The target is methylthioribose-1-phosphate isomerase, an enzyme of methionine salvage, here from a jawed vertebrate and possibly only one domain of the protein. The binder, a nanobody, sits on a mostly helical site that includes a short loop and mixes charged, polar and hydrophobic side chains.

Target sequence: MSLESLRYRRGSLRVLNQLLLPQRSCYEPIGGVRQGWEAIRAMQVRGAPAIAIVGCLSLAVELHGGAGMGQGKAGLETFIHDSLRYLVTARPTAVNMARAAEELGAFTSQEAQREEATAESLRESVIQWAEAMLEKDLRDNRSIGEHGARHLLQASPQDKVTVLTHCNTGSLATAGYGTALGVIRSLHALGCLAHVYCTETRPYNQGARLTAYELVYEHIPATLIADSMVSVAMKEKGVSGEWETRQPDPTATGASWPC

Starting nanobody: QVQLQESGGGLVQPGGSLRLSCAASGFDDDYSMMSWVRQAPGEGREWVSSISFFLGSTYYADSVKGRFTIARDNVKNTLYLLMDSLKSDDTAVYYCARREFFTGDDSWGQGTQVTVSS

Predicted structure:
Amino acid sequence: MSLESLRYRRGSLRVLNQLLLPQRSCYEPIGGVRQGWEAIRAMQVRGAPAIAIVGCLSLAVELHGGAGMGQGKAGLETFIHDSLRYLVTARPTAVNMARAAEELGAFTSQEAQREEATAESLRESVIQWAEAMLEKDLRDNRSIGEHGARHLLQASPQDKVTVLTHCNTGSLATAGYGTALGVIRSLHALGCLAHVYCTETRPYNQGARLTAYELVYEHIPATLIADSMVSVAMKEKGVSGEWETRQPDPTATGASWPC
Amino acid sequence: QVQLQESGGGLVQPGGSLRLSCAASGFDDDYSMMSWVRQAPGEGREWVSSISFFLGSTYYADSVKGRFTIARDNVKNTLYLLMDSLKSDDTAVYYCARREFFTGDDSWGQGTQVTVSS
């Protein structure tokens, strides 16, 4: 089972507390918007896509639990707008949360104006919007991983490939599948992955620790190496491709293609 | 071009059953909500039921809960509304509607008449 930055089912959101890694893998429940705000503020979730998804899903959980019930369509609409405005304050520099709040806010207003709309239908539409955001992130990142794995396999004369990665671009930066580590996960699932070499990165070396942690958690054969060992690993270990993302771009598929 | 076409309406006695169909075409994405909405003569539109096209989660208005079932067939790209225990209050034109969450696309079919009468 892959390590995920969040786990979601209708009415239930849990977020991996990344501040406790690598020593502990603890998922903390998010029961609503306040707890989502706190998780974002405290940096328990990192990466701009994951922040926006946690924010919107925290609202979905609170709505599922009955928030705004008995206040009519107009009262529920006000609650949703106020909640989105509040979530944006958790980290004012998180532009993806602000963009998601604007988009979901506009969607909410349009749905509330529809002639057939009721408080029931508005509640469900907003919950489903947040769920669609999660599904889209998962599908987009899986598609990147599968395409990258296919590319490496087509370019390699070997049945199994060895890859090198320079930074943490896994599930901890996204909702689940990741970008560059998504390629590694796709190769592993196909039985086409021989080994992964991870490099230490500066200044804090946190990217290498998180990358190695994700790979060990998923039982993917990996070795952590110093940057000075990259040339030796490529020559002596038969590395088939190199994969990196320079400072993850949460709104784009910024994963480097191999090599 | 999104196209939605309803069928399966008709005349039925109280307590009877009908199955409505909505054939959908002209879209590639599946981040949408599909809904059944009805309109009785001289009245406004009333939401009946919705299904997320991407997750399959279903939702119902209180007035139809327990009697109606919304379903989809992803292979045929078809939405259904199974209506049981029909009442005269269910008499309306039933519309299929699709709302894509991220583009804002909003598409409606032409409707199919359901009449519940002795």

All structures and effects on binding described here come from computation, with nothing measured in the laboratory. Residues are numbered sequentially along each chain, not by an antibody scheme. Every edit is to the nanobody, and each variant is built on and compared with the current lead, the best design so far.

Problem: In the starting design, L55 in CDR2 rests against target E131. F101 in CDR3 lies among target F107, Q128, W129 and A132, with a backbone hydrogen bond to W129. What do L55G and F101Y do together?

Solution: The modelled interaction gets much weaker, and the starting design remains the current lead. The variant cannot be placed reliably on the target, so its contacts are unknown. Glycine removes a packing side chain, while tyrosine brings a hydroxyl into a largely hydrophobic patch. Either could be responsible.

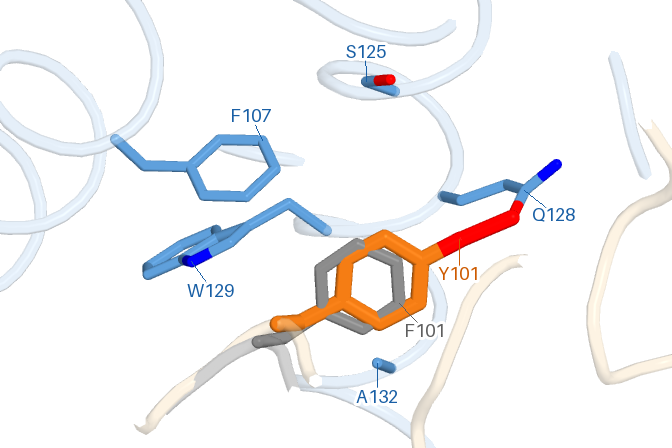
F101Y beside target F107, Q128, W129 and A132, with the old side chain in gray, the new one in orange and target residues in blue. In every panel, a dashed line is a polar contact in that particular model; the text follows the consensus of the predictions, so the two can differ.

Problem: In CDR1, Y31 touches target E135, K136 and R139, S32 has no stable contact, and M33 meets target S125 and Q128. D106 in CDR3 forms a salt bridge with target R114. How does a variant with Y31F, S32Y, M33R and D106E fare?

Solution: It ranks far worse and is dropped. No dependable binding arrangement emerges. A bulky tyrosine might reshape CDR1, or the longer glutamate might fit the salt bridge poorly, but this variant alone cannot separate the four edits.

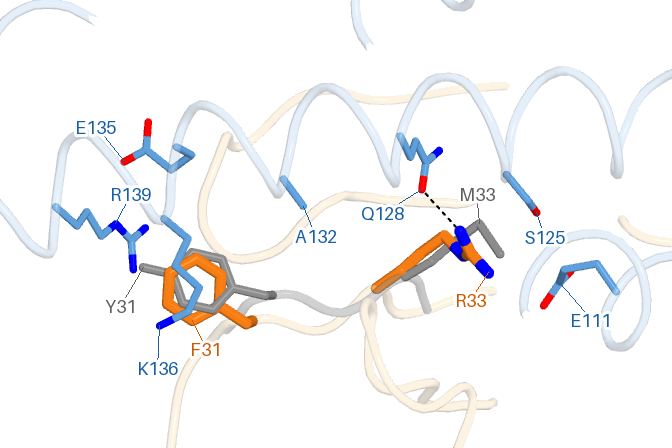
Y31F and M33R with target E111, S125, Q128, E135, K136 and R139.

Problem: What happens with only Y31F and M33R, replacing the tyrosine against target E135, K136 and R139 and the methionine against target S125 and Q128?

Solution: The variant ranks about level with the current lead, which stays in place. Binder F31 keeps the tyrosine's partners and adds target A132. Binder R33 gains a salt bridge to target E111 and a hydrogen bond to S125, but sits near the target's positive R114, and binder D62 loses its backbone hydrogen bond to target E120. Gains and costs may cancel. Since this pair is tolerated, the previous loss probably involves S32Y, D106E or both.

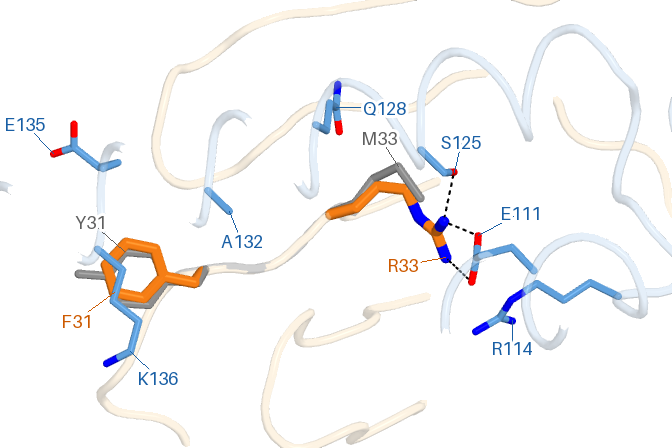
Y31F and M33R among target E111, R114, S125, A132, E135 and K136.

Problem: S52 in CDR2 touches target Q128, and F102 in CDR3 covers target W129, A132, M133 and K136. What is the effect of S52K with F102R?

Solution: The pair is predicted to diminish binding greatly, and neither edit is kept. The complex is too uncertain to read contacts from. Arginine plausibly suits the hydrophobic patch less well than phenylalanine, especially beside target K136, and lysine may be too long for the serine's space.

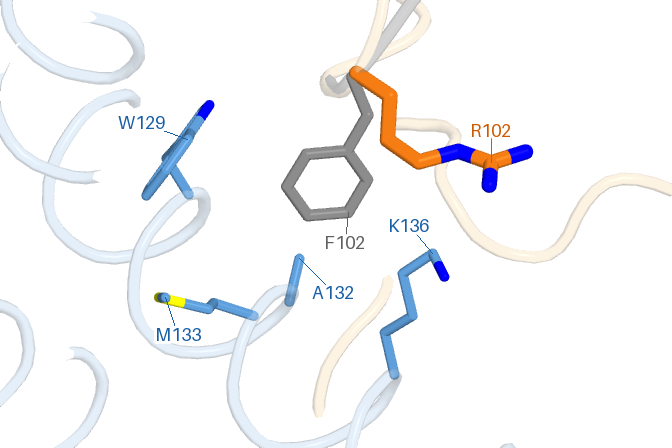
F102R laid onto the earlier design's pose, with target W129, A132, M133 and K136.

Problem: Neither S50 nor T58, both in CDR2, makes lasting contact with the target. How do S50N and T58P change the prediction?

Solution: The modelled interaction gets stronger, and both edits enter the current lead. Binder N50 forms a hydrogen bond with target Q128, while P58 stays off the target. The longer amide side chain probably spans a gap that serine cannot. Proline might also stiffen the backbone, so the credit cannot go to either edit alone.

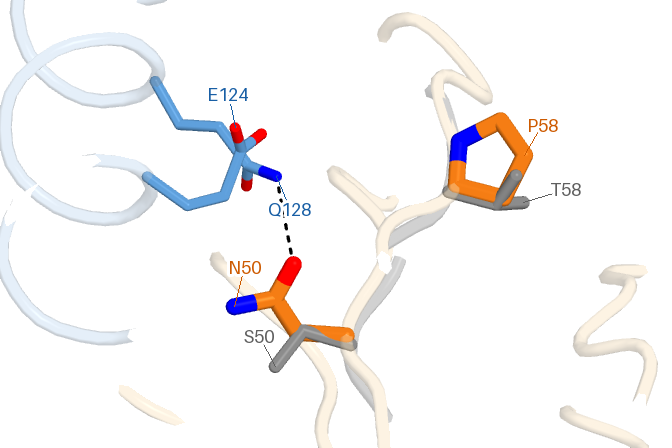
S50N and T58P with target E124 and Q128.

Problem: Binder Y31 now lies along target A132, E135, K136 and R139, and binder F102 against target W129, A132, M133 and K136. What follows from Y31T and F102I?

Solution: This variant is a far poorer predicted binder, so the current lead stands. It has no trustworthy position on the target. Both edits trade a broad ring for a smaller, branched side chain, which likely covers less of the helix surface.

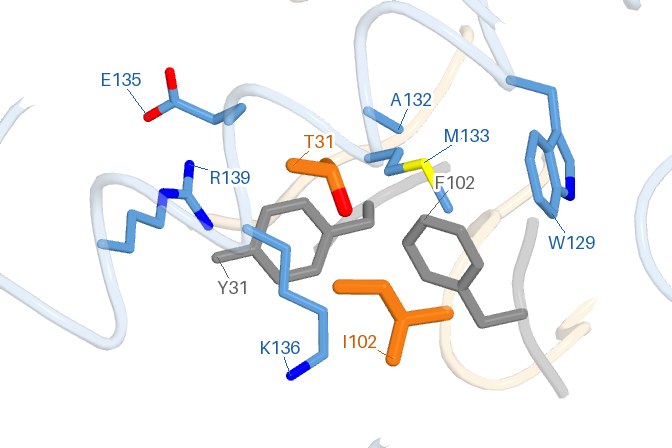
Y31T and F102I beside target W129, A132, M133, E135, K136 and R139.

Problem: M33 in CDR1 contacts target S125 and Q128, and I51 in CDR2 only grazes that same Q128. Where does a variant with M33V and I51H rank?

Solution: It scores below the current lead and is set aside. Binder V33 just brushes target Q128, and H51 has no consistent partner. Target E120 trades its contact with binder W47 for one with Y59. Binder R99 loses its packing against target F107, and binder F101 its backbone hydrogen bond to target W129. Valine may be too short here, or histidine may disturb the fold beneath CDR2.

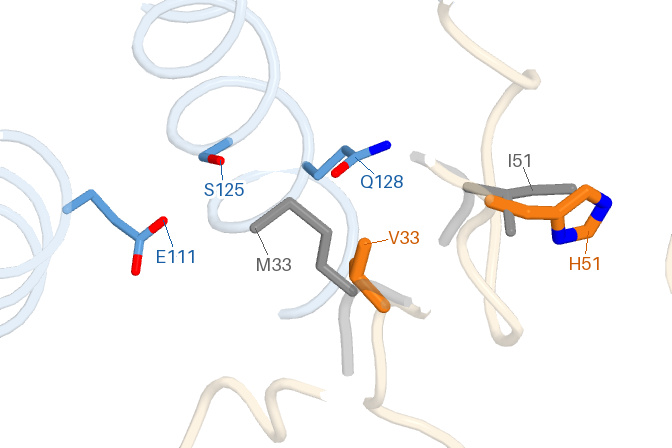
M33V and I51H with target E111, S125 and Q128.

Problem: F54 in CDR2 lies against target E131, A132 and E135. What does F54W do on its own?

Solution: The variant ranks worse, and phenylalanine stays. Tryptophan touches the same residues, and binder D30 even gains packing and a salt bridge with target R139. The contacts do not explain the loss, though the larger ring may fit less comfortably.

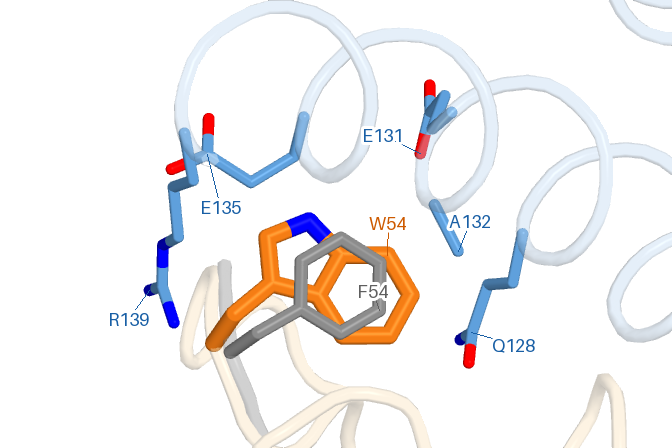
F54W beside target E131, A132, E135 and R139.

Problem: The ring of binder Y31 spans target A132, E135, K136 and R139. How does the single edit Y31D fare?

Solution: It is predicted to diminish binding and is not carried forward. Binder D31 makes a salt bridge with target R139, but the ring's packing is gone, and binder F54 loses touch with target E131. Broad surface contact seems to be worth more here than a charge pair.

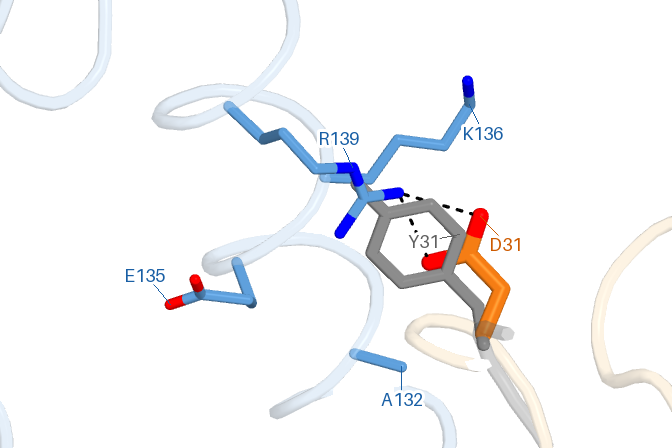
Y31D with target A132, E135, K136 and R139.

Problem: Binder Y31, F54 and F102 line the target helix from W129 to R139. R99 in CDR3 touches target F107, hydrogen-bonds to Q110 and forms a salt bridge with E111, close to the target's R114. What comes of Y31L, F54G, R99E and F102Y?

Solution: The variant scores far below the current lead and is discarded. Its placement is unreliable. Reversing the charge at position 99 probably sets up repulsion with target E111, and losing two rings may add to the cost, but no edit is isolated.

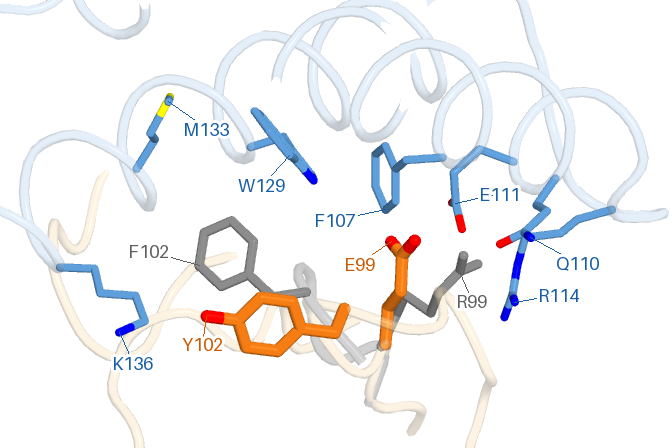
F102Y and R99E laid onto the earlier design's pose, with target F107, Q110, E111, R114, W129, M133 and K136.

Problem: Binder Y31 and F54 both touch target A132 and E135, binder S52 has packing and a backbone hydrogen bond with target Q128, and binder R99 engages target F107, Q110 and E111. What about Y31H, S52L, F54W and R99K together?

Solution: The modelled interaction becomes far weaker, leaving the current lead unchanged. No clear docking arrangement is found. F54W is already unfavorable alone. In addition, leucine may crowd target Q128, and lysine keeps the positive charge but may not reproduce arginine's reach and hydrogen bonding.

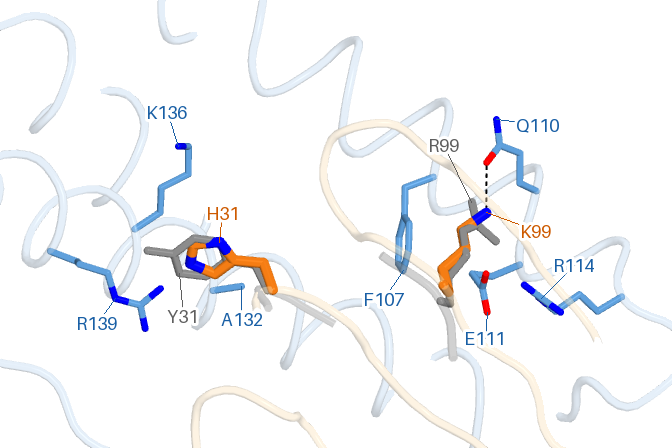
R99K and Y31H with target F107, Q110, E111, A132, K136 and R139.

Problem: D28 in CDR1 has no regular target partner. Binder M33 meets target S125 and Q128, binder S52 also meets Q128, and binder L55 touches target E131. What results from D28S, M33R, S52T and L55E?

Solution: The variant is a better predicted binder and becomes the current lead with all four edits. Binder R33 forms a salt bridge with target E111, hydrogen-bonds to S125 and rests on Q128, despite the target's nearby R114. Binder T52 still touches target Q128 but lacks the backbone hydrogen bond, and binder S28 stays out of contact. Binder E55 sits near the like-charged target E131, and framework R45 loses its salt bridges to target E115 and E116. The new arginine contacts may help, yet M33R with Y31F gives no gain earlier, so the source of the improvement is uncertain.

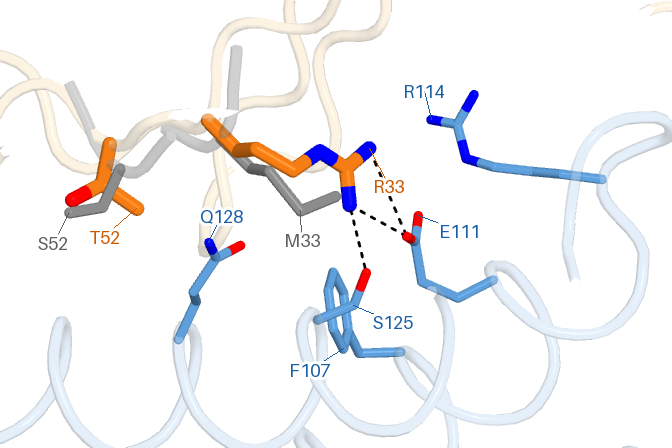
M33R and S52T among target F107, E111, R114, S125 and Q128.

Problem: In the current lead, Y31 contacts target E135, K136 and R139, while E100 in CDR3 has no persistent contact. How do Y31D and E100D affect the design?

Solution: It ranks much worse, and both edits are left behind. The model settles on no convincing complex. Y31D is unfavorable alone in an earlier lead, so lost ring packing likely contributes. Shortening residue 100 might also shift the neighboring CDR3 contacts.

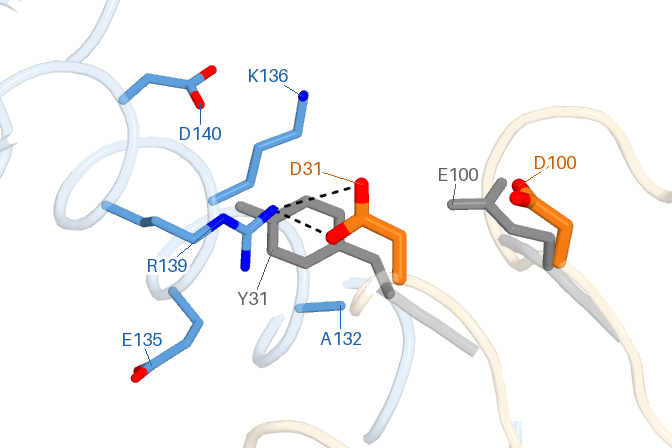
Y31D and E100D with target A132, E135, K136, R139 and D140.

Problem: F53 in CDR2 makes no sustained contact with the target. What does F53R do?

Solution: The edit is predicted to boost binding and joins the current lead. Binder R53 has no stable partner either, so contacts do not account for the gain. One possibility is longer-range attraction to this glutamate-rich site.

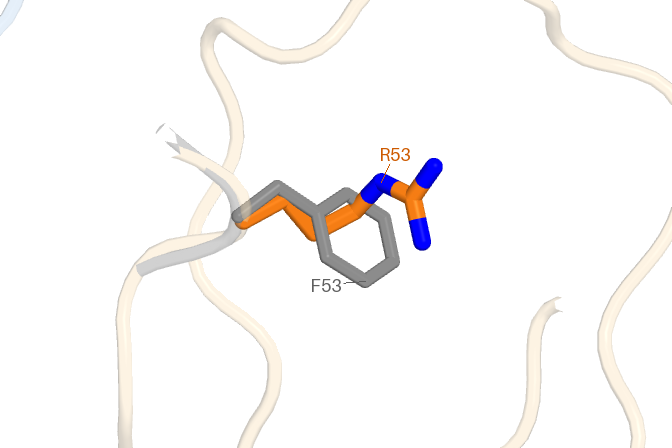
F53R, with no target residue close enough to be drawn.

This variant is the best overall and ranks far better than the start. It carries D28S, M33R, S50N, S52T, F53R, L55E and T58P.

Final nanobody: QVQLQESGGGLVQPGGSLRLSCAASGFSDDYSRMSWVRQAPGEGREWVSNITRFEGSPYYADSVKGRFTIARDNVKNTLYLLMDSLKSDDTAVYYCARREFFTGDDSWGQGTQVTVSS

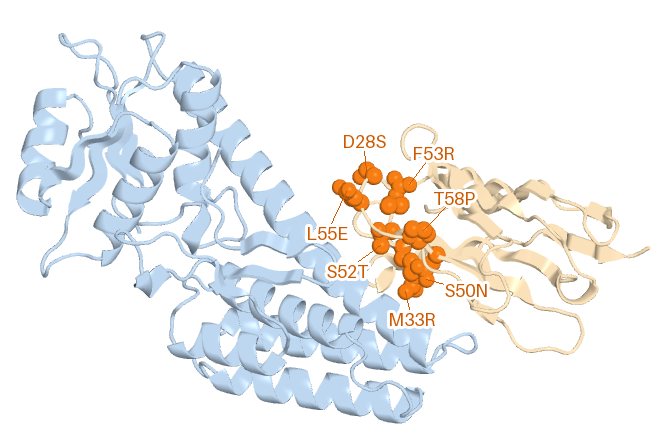
The whole final complex, with the target in pale blue, the binder in pale orange and side chains that differ from the start as orange spheres.

The predictions favor a binder that lays aromatic rings along the target helix from Q128 to R139: tyrosine or phenylalanine at 31, and phenylalanine at 54, 101 and 102. Single edits support this at 31 and 54, whereas the evidence at 101 and 102 comes from combinations.

Around these rings, the favored design pairs binder R33 and R99 with target E111, binder D106 with target R114, and binder D30 with target R139. Target Q128 is met by a hydrogen-bonding asparagine at 50 and a small side chain at 52. Framework V37, R45, W47 and W108, never edited, cover the target loop at E115 and E116. Arginine is preferred to phenylalanine at 53, even without direct contact.

The predictions disfavor aspartate at 31 and tryptophan at 54, although each brings a new salt bridge. They also disfavor combinations that strip away interface rings, put a long side chain at 52, shorten residue 33 or replace R99.